# Mutational analysis of an antibody Fv designed against a Sel1 repeat protein

The target is a Sel1 repeat family protein from Morganella.

Target sequence: MQNIELLNIKAIQGETNAQFLLGTLYLTGRYGVKKDIEKGKYYLRIAAGKGDSDAKRFLALQYYNEKDYIEFLTLFYEYCRDIIEQSAE

Starting Fv, numbered sequentially along each chain: VH: EVQLVESGGGLVQPGRSLRLSCTTSGFTFSNYQMSWFRQAPGKGLEWVGFIQNEYLSYTAEYAAFVKGRFTISRDDSRSIAYLQMTSLKPEDTAVYYCSRENFKFFYYDYWGQGTLVTVSS VL: DILMTQTPLSLSVTPGQPASISCKSSQSLNQGDPFIYLYWYLQKPGQSPQLLIYEVSYRFSGVPERFSGSGSGTDFTLKIRRVEAEDVGVYYCMQDLNNRPTFGQGTKVEIK

The two are predicted to dock like this:
Amino acid sequence: MQNIELLNIKAIQGETNAQFLLGTLYLTGRYGVKKDIEKGKYYLRIAAGKGDSDAKRFLALQYYNEKDYIEFLTLFYEYCRDIIEQSAE
Amino acid sequence: EVQLVESGGGLVQPGRSLRLSCTTSGFTFSNYQMSWFRQAPGKGLEWVGFIQNEYLSYTAEYAAFVKGRFTISRDDSRSIAYLQMTSLKPEDTAVYYCSRENFKFFYYDYWGQGTLVTVSS
Amino acid sequence: DILMTQTPLSLSVTPGQPASISCKSSQSLNQGDPFIYLYWYLQKPGQSPQLLIYEVSYRFSGVPERFSGSGSGTDFTLKIRRVEAEDVGVYYCMQDLNNRPTFGQGTKVEIK
Repeated sequence: MQNIELLNIKAIQGETNAQFLLGTLYLTGRYGVKKDIEKGKYYLRIAAGKGDSDAKRFLALQYYNEKDYIEFLTLFYEYCRDIIEQSAE
Repeated sequence: EVQLVESGGGLVQPGRSLRLSCTTSGFTFSNYQMSWFRQAPGKGLEWVGFIQNEYLSYTAEYAAFVKGRFTISRDDSRSIAYLQMTSLKPEDTAVYYCSRENFKFFYYDYWGQGTLVTVSS
Repeated sequence: DILMTQTPLSLSVTPGQPASISCKSSQSLNQGDPFIYLYWYLQKPGQSPQLLIYEVSYRFSGVPERFSGSGSGTDFTLKIRRVEAEDVGVYYCMQDLNNRPTFGQGTKVEIK
């Protein structure tokens, strides 16, 4: 059994890395976390809203798996734009 | 610059113990799961075990061949991971590598240069 | 544990020619996850492993475009479009589906 109490506390307190990690663990079930797609999306949307490009990519992949192609394309476009801007530096 | 440096390897007799260290710099160590891998001379890569970061309560997992002989620990204040090996056997002879798992993409992106452990009479 | 089988185990390539390495897993790596936990590493002579490809087909930062990965299910391929002298070494595929990584046997690539 994986104890995620501290991770939950940090994510609720607004730590972006904790929100990202918790979101990805809920989406994937990795490290023995019980899979919960809606909680995963919830936390990844928060991280993405804060500008985390990796969260956008993660969400886009999830929407693609769900065949939600409009949501996929929206996030994938934002992700690609972020990457282009980062590379122009 | 991300750096990982393994140390503590050497020649030891079967049945003895040895502690390896993985000293890190250039990243926020406490965010990362840390893994140990090994490679016997002339052979392929083999996972030894990992220790999780603080968010996941420092949980450790080990390959089946370890059978309770090795323990992985970490000191986040010093950015060091450890591999404590006991009851060493000749088949434990290998170069031991540490690596970090990126918490965003679950890949081992940076590896140390390795430290050689030779278990021989 | 998931067994990873690489073919060929050794490969001699004329510089500028393509190379292709196959990796087969003992069970499907497609498990409904947004990730497929399949990776390629290169170990150059005298060096530690370096990450080339993650999630089947994504190049790690700084990896040249001549490297590409593909595959799904149990069958995965690493391709080098035009082999260069700096590409010599041993290539490993790795899976990490259940947090217990396993590697293929390695494919030694040499220049002839």

All structures and binding outcomes described here are computed rather than measured.

## Step 1. VL Tyr54Asp and VL Asp96Asn

Benchmarked against the parent sequence, initially the starting Fv, this variant ranks about equally for predicted binding. Framework residue VL Asp54 gains a salt bridge to target Arg57, while VL Asn96 replaces a salt bridge to target Arg30 with a hydrogen bond. The changes may offset each other, and neither is kept.

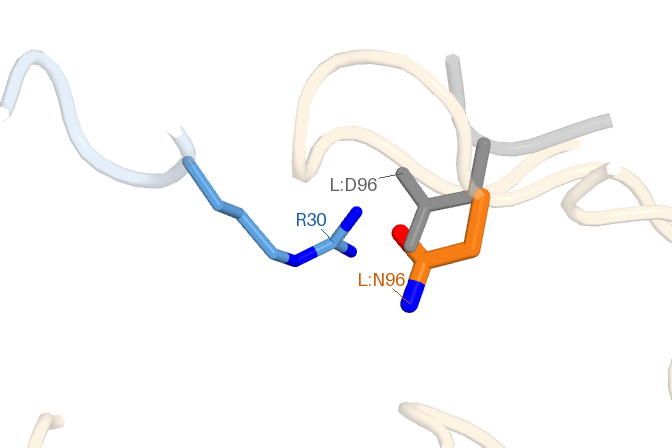
VL Asp96Asn beside target Arg30, with the old side chain in gray, the new one in orange and the target in blue. Dashes in these pictures mark polar contacts in a single prediction; only those that persist from model to model count as bonds in the text.

## Step 2. VH Asn53Gln and VL Asn99Arg

Comparison with the parent sequence returns roughly equivalent predicted binding. VH residue 53 only grazes target Leu21 in either form. VL Arg99 gives up packing against target Arg30 but hydrogen-bonds to the backbone of target Tyr31, possibly an even trade. Neither mutation is retained.

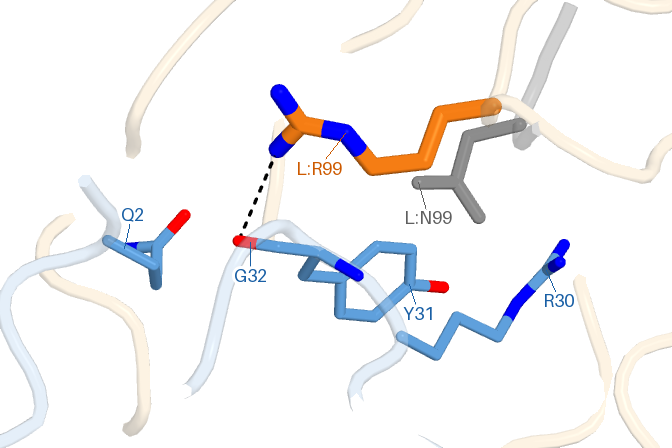
VL Asn99Arg with target Gln2, Arg30, Tyr31 and Gly32.

## Step 3. VH Glu54Gln and VL Tyr58Glu

The Fv bearing these mutations is expected to bind about as well as the parent sequence, which stands. VH Gln54 loosens the contact with target Leu6, and VL residue 58 shifts from skimming target Leu61 to skimming Arg57. Both sites appear peripheral.

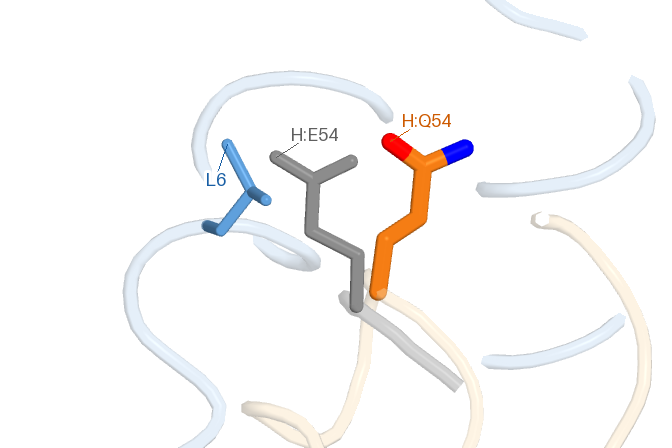
VH Glu54Gln with target Leu6.

## Step 4. VL Asp33Gly and VL Leu97Lys

Predicted affinity shows no clear departure from the parent sequence, and the pair is set aside. VL residues 33 and 34 lose their packing against target Thr28, but VL Phe35 takes it up, perhaps compensating. VL Lys97, like the leucine, hardly reaches target Arg30.

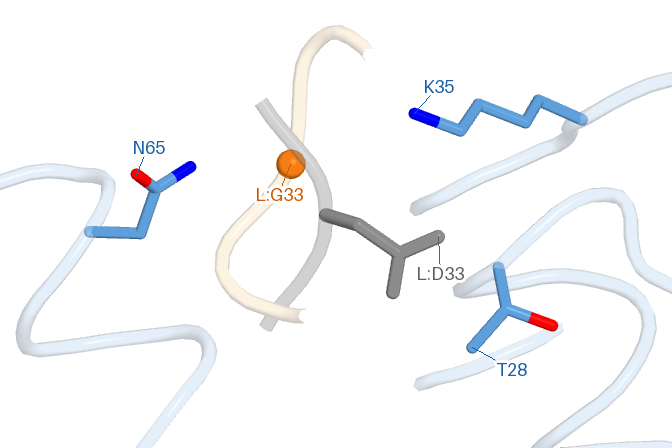
VL Asp33Gly with target Thr28, Lys35 and Asn65.

## Step 5. VL Tyr37Trp and VL Asn99Gly

With these mutations, predicted binding rises, and both enter the parent sequence. In CDR-L1, VL Trp37 covers target Thr28 as well as Arg30, whereas VL Gly99 largely withdraws from target Arg30 and Tyr31. The broader indole ring is a plausible source of the gain, although the mutations are not tested separately.

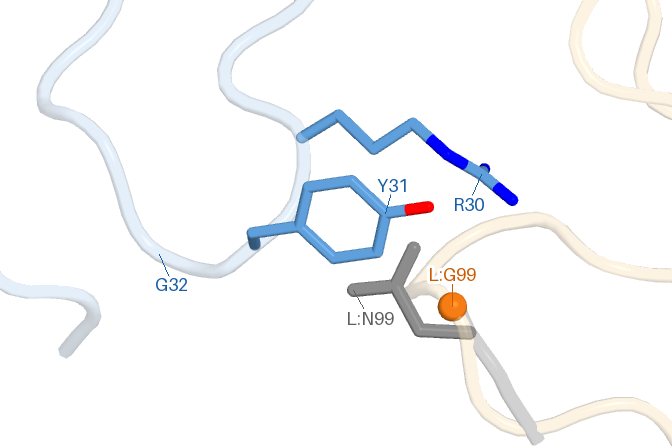
VL Asn99Gly with target Arg30, Tyr31 and Gly32.

## Step 6. VH Lys104Leu and VL Gly32Ile

These mutations make predicted binding much weaker and are discarded. In CDR-H3, VH Leu104 still lies against target Phe20 and Asp54 but cannot reproduce the lysine's salt bridge to target Asp52. VL Ile32 loses the glycine's backbone hydrogen bond to target Asn65, and neighboring VL Asp33 loses its salt bridge to target Lys35. Either loop could account for the decline.

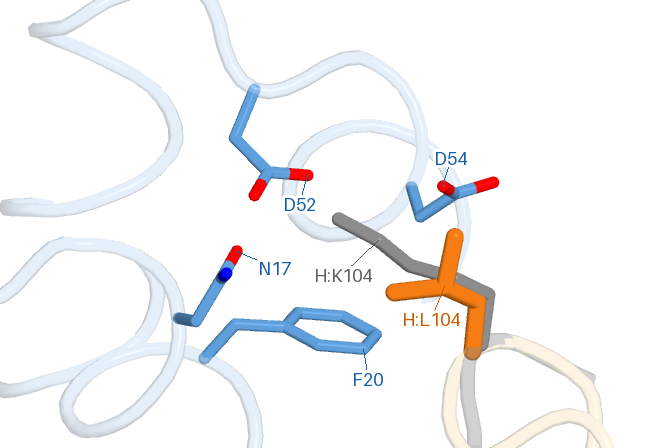
VH Lys104Leu with target Asn17, Phe20, Asp52 and Asp54.

## Step 7. VH Lys104Arg and VH Phe106Tyr

Against the parent sequence, this variant ranks higher for predicted binding and is adopted. The broad guanidinium group of VH Arg104 pairs with target Asp54 as well as Asp52 and hydrogen-bonds to target Asn17. VH Tyr106 keeps aromatic packing against target Thr24, Arg30 and Phe58 while adding a hydrogen bond to Thr24. Both mutations may help by adding polar interactions with little loss of packing.

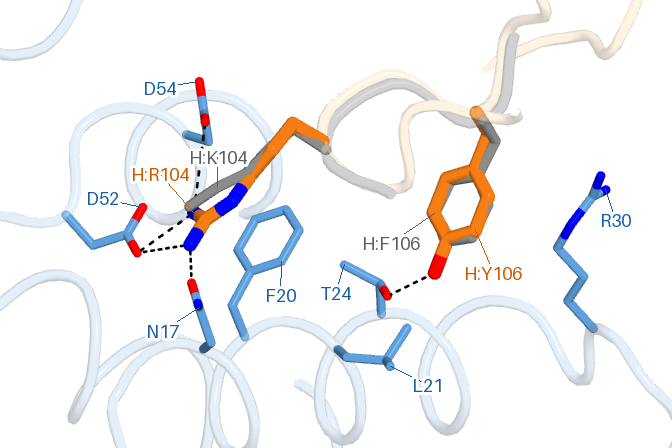
VH Lys104Arg and VH Phe106Tyr with target Asn17, Phe20, Leu21, Thr24, Arg30, Asp52 and Asp54.

## Step 8. VH Arg104Ile and VH Tyr106Trp

The computed comparison with the parent sequence comes out worse, so neither is kept. VH Ile104 forfeits the salt bridges to target Asp52 and Asp54 and the hydrogen bond to Asn17. The bulkier VH Trp106 rests against target Leu21, Arg30 and Tyr31, giving up Thr24 and Phe58. The new packing apparently fails to offset these losses.

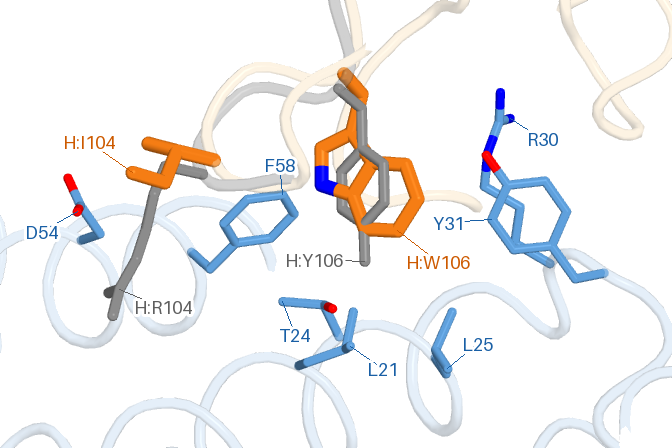
VH Tyr106Trp and VH Arg104Ile with target Leu21, Thr24, Leu25, Arg30, Tyr31, Asp54 and Phe58.

## Step 9. VH Gln52Tyr and VH Arg104Met

The Fv carrying this pair is predicted to bind far worse than the parent sequence and is dropped. VH Tyr52 adds contact with target Gln2. VH Met104 preserves packing against target Phe20 and Asp54 but none of the arginine's polar interactions, suggesting that a long, uncharged side chain is insufficient at this acidic patch.

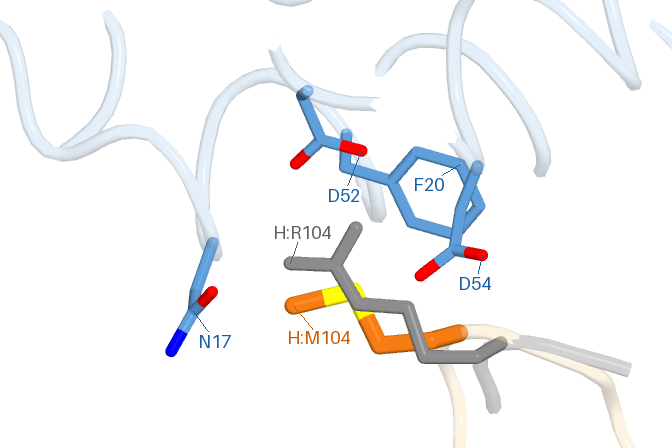
VH Arg104Met with target Asn17, Phe20, Asp52 and Asp54.

## Step 10. VH Gln33Ser and VL Glu55Ser

Modelled affinity declines from that of the parent sequence, which is retained. The serines seem too short to reach the former partners: VH residue 33 loses its hydrogen bond to target Tyr31, and VL residue 55, in CDR-L2, loses its salt bridge to target Arg57.

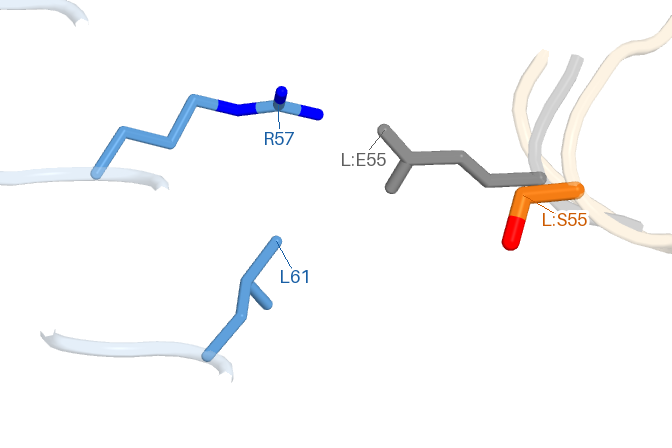
VL Glu55Ser with target Arg57 and Leu61.

## Step 11. VH Glu101Asp and VH Tyr106His

Given these mutations, predicted binding drops, and neither is carried forward. The shorter VH Asp101 keeps the hydrogen bond to target Tyr31 but loses the salt bridge to Arg30. VH His106 retains only target Phe58 among the tyrosine's partners, so the smaller ring may underfill the site.

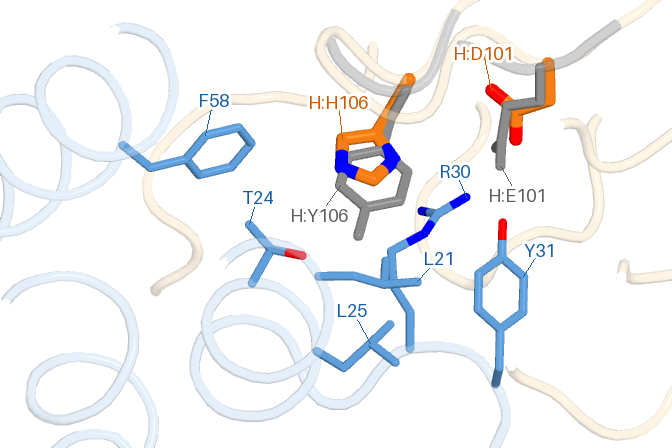
VH Tyr106His and VH Glu101Asp with target Leu21, Thr24, Leu25, Arg30, Tyr31 and Phe58.

## Step 12. VH Asn31Leu, VH Gln33Met, VH Ser57Asp and VH Glu101Met

Together these mutations make predicted binding stronger, and all join the parent sequence. In CDR-H2, VH Asp57 adds a hydrogen bond to target Asn3, and adjacent VH Leu56 gains a backbone hydrogen bond to target Gln2. VH Met33 packs against target Tyr31 instead of hydrogen-bonding to it, while VH residue 31 stays marginal to target Asn17.

VH Met101 surrenders the salt bridge to target Arg30 and the hydrogen bond to Tyr31, so these appear dispensable in this combination. A better hold on the target's N-terminus may contribute, but no mutation can be credited alone.

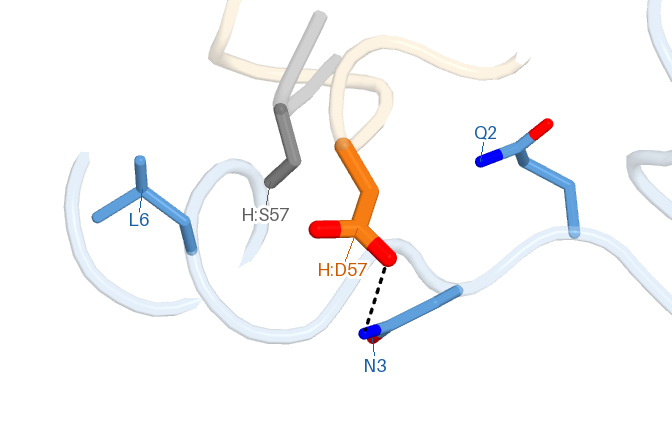
VH Ser57Asp with target Gln2, Asn3 and Leu6.

## Step 13. VL Gly32Ala and VL Tyr54Gln

Relative to the parent sequence, this variant ranks lower for predicted binding and is discarded. VL residue 54 has no persistent target contact in either form. VL Ala32 loses the backbone hydrogen bond to target Asn65, as isoleucine does, suggesting that this loop conformation tolerates even a methyl group poorly.

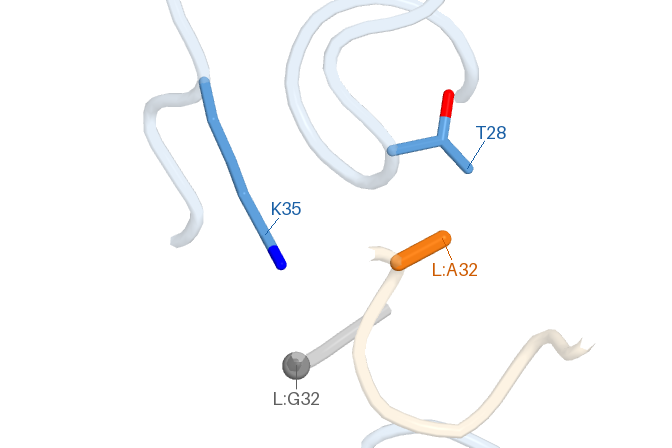
VL Gly32Ala with target Thr28 and Lys35, the old binder superimposed on the new pose.

## Step 14. VH Phe103Met, VL Gly32Trp, VL Glu55Arg and VL Leu97Ile

Predicted binding comes out worse than for the parent sequence, which remains in place. VL Arg55 puts a like charge where glutamate pairs with target Arg57, removing that salt bridge. VL Trp32 and VL Ile97 lose backbone hydrogen bonds to target Asn65 and Arg30, respectively. VH Met103 still contacts target Leu21 and Tyr31, so the VL losses offer the more evident explanation.

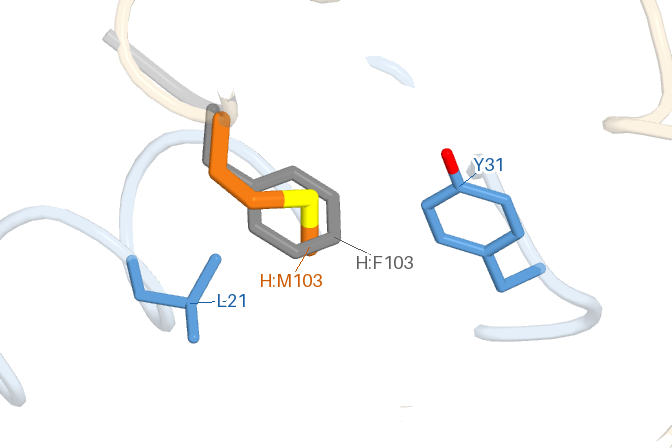
VH Phe103Met with target Leu21 and Tyr31.

## Step 15. VH Phe103Ser and VL Pro34Gly

The Fv with these mutations is expected to hold the target less well than the parent sequence and is not kept. VH Ser103 loses close packing against target Leu21 and Tyr31, as does VL Gly34 against target Thr28 and Leu61. Reduced nonpolar contact, and perhaps a more flexible CDR-L1, could explain the result.

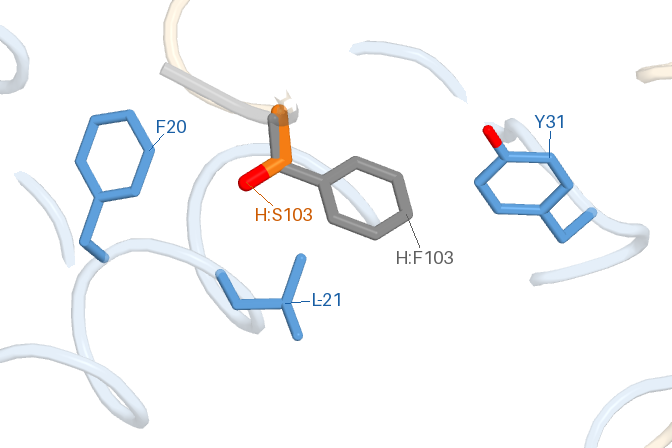
VH Phe103Ser with target Phe20, Leu21 and Tyr31.

## Step 16. VH Leu56Phe, VH Thr59Ser, VH Phe103Leu and VH Tyr106Arg

Predicted affinity shows a large decline from the parent sequence, and the set is discarded. VH Phe56 adds packing against target Ile4 and Leu7 but loses the backbone hydrogen bond to target Gln2, with which VH Ser59 still hydrogen-bonds. VH Leu103 and VH Arg106 make only glancing contacts in place of close aromatic packing. That loss plausibly dominates, and VH Arg106 also brings positive charge near target Arg30.

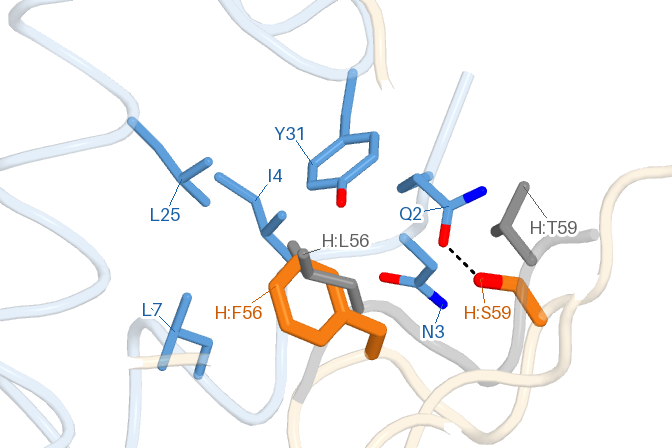
VH Leu56Phe and VH Thr59Ser with target Gln2, Asn3, Ile4, Leu7, Leu25 and Tyr31.

## Final design and target preferences

The best design is that of step 12, which is predicted to bind far better than the starting Fv and has a confidently modelled interface. It carries Asn31Leu, Gln33Met, Ser57Asp, Glu101Met, Lys104Arg and Phe106Tyr in VH, with Tyr37Trp and Asn99Gly in VL.

Final sequence: VH: EVQLVESGGGLVQPGRSLRLSCTTSGFTFSLYMMSWFRQAPGKGLEWVGFIQNEYLDYTAEYAAFVKGRFTISRDDSRSIAYLQMTSLKPEDTAVYYCSRMNFRFYYYDYWGQGTLVTVSS VL: DILMTQTPLSLSVTPGQPASISCKSSQSLNQGDPFIWLYWYLQKPGQSPQLLIYEVSYRFSGVPERFSGSGSGTDFTLKIRRVEAEDVGVYYCMQDLNGRPTFGQGTKVEIK

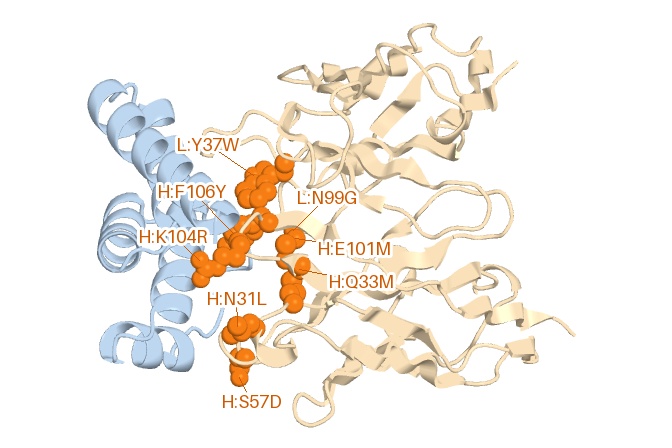
The final complex, with the target in pale blue, the Fv in pale orange and side chains that differ from the start as orange spheres.

Because every step combines mutations, individual preferences are inferred. In CDR-H3, the predictions favor a positive charge, preferably arginine, at VH 104 against target Asp52 and Asp54. They also favor nearby aromatics: VH Phe103 against target Leu21 and Tyr31, and VH Tyr106 packing against target Phe58 while hydrogen-bonding to Thr24. In CDR-H2, VH Tyr55 and Leu56 cover leucines on the target's helices, and polar VH Asp57 and Thr59 engage its N-terminus.

In VL, the predictions favor Gly32 for its backbone bond to target Asn65, Pro34 and Trp37 for packing around target Thr28, and acidic Glu55 opposite target Arg57. They disfavor aliphatic or methionine side chains at VH 104, nonaromatic residues at VH 103, tryptophan, histidine or arginine at VH 106, added bulk at VL 32, and loss of the negative charge at VL 55.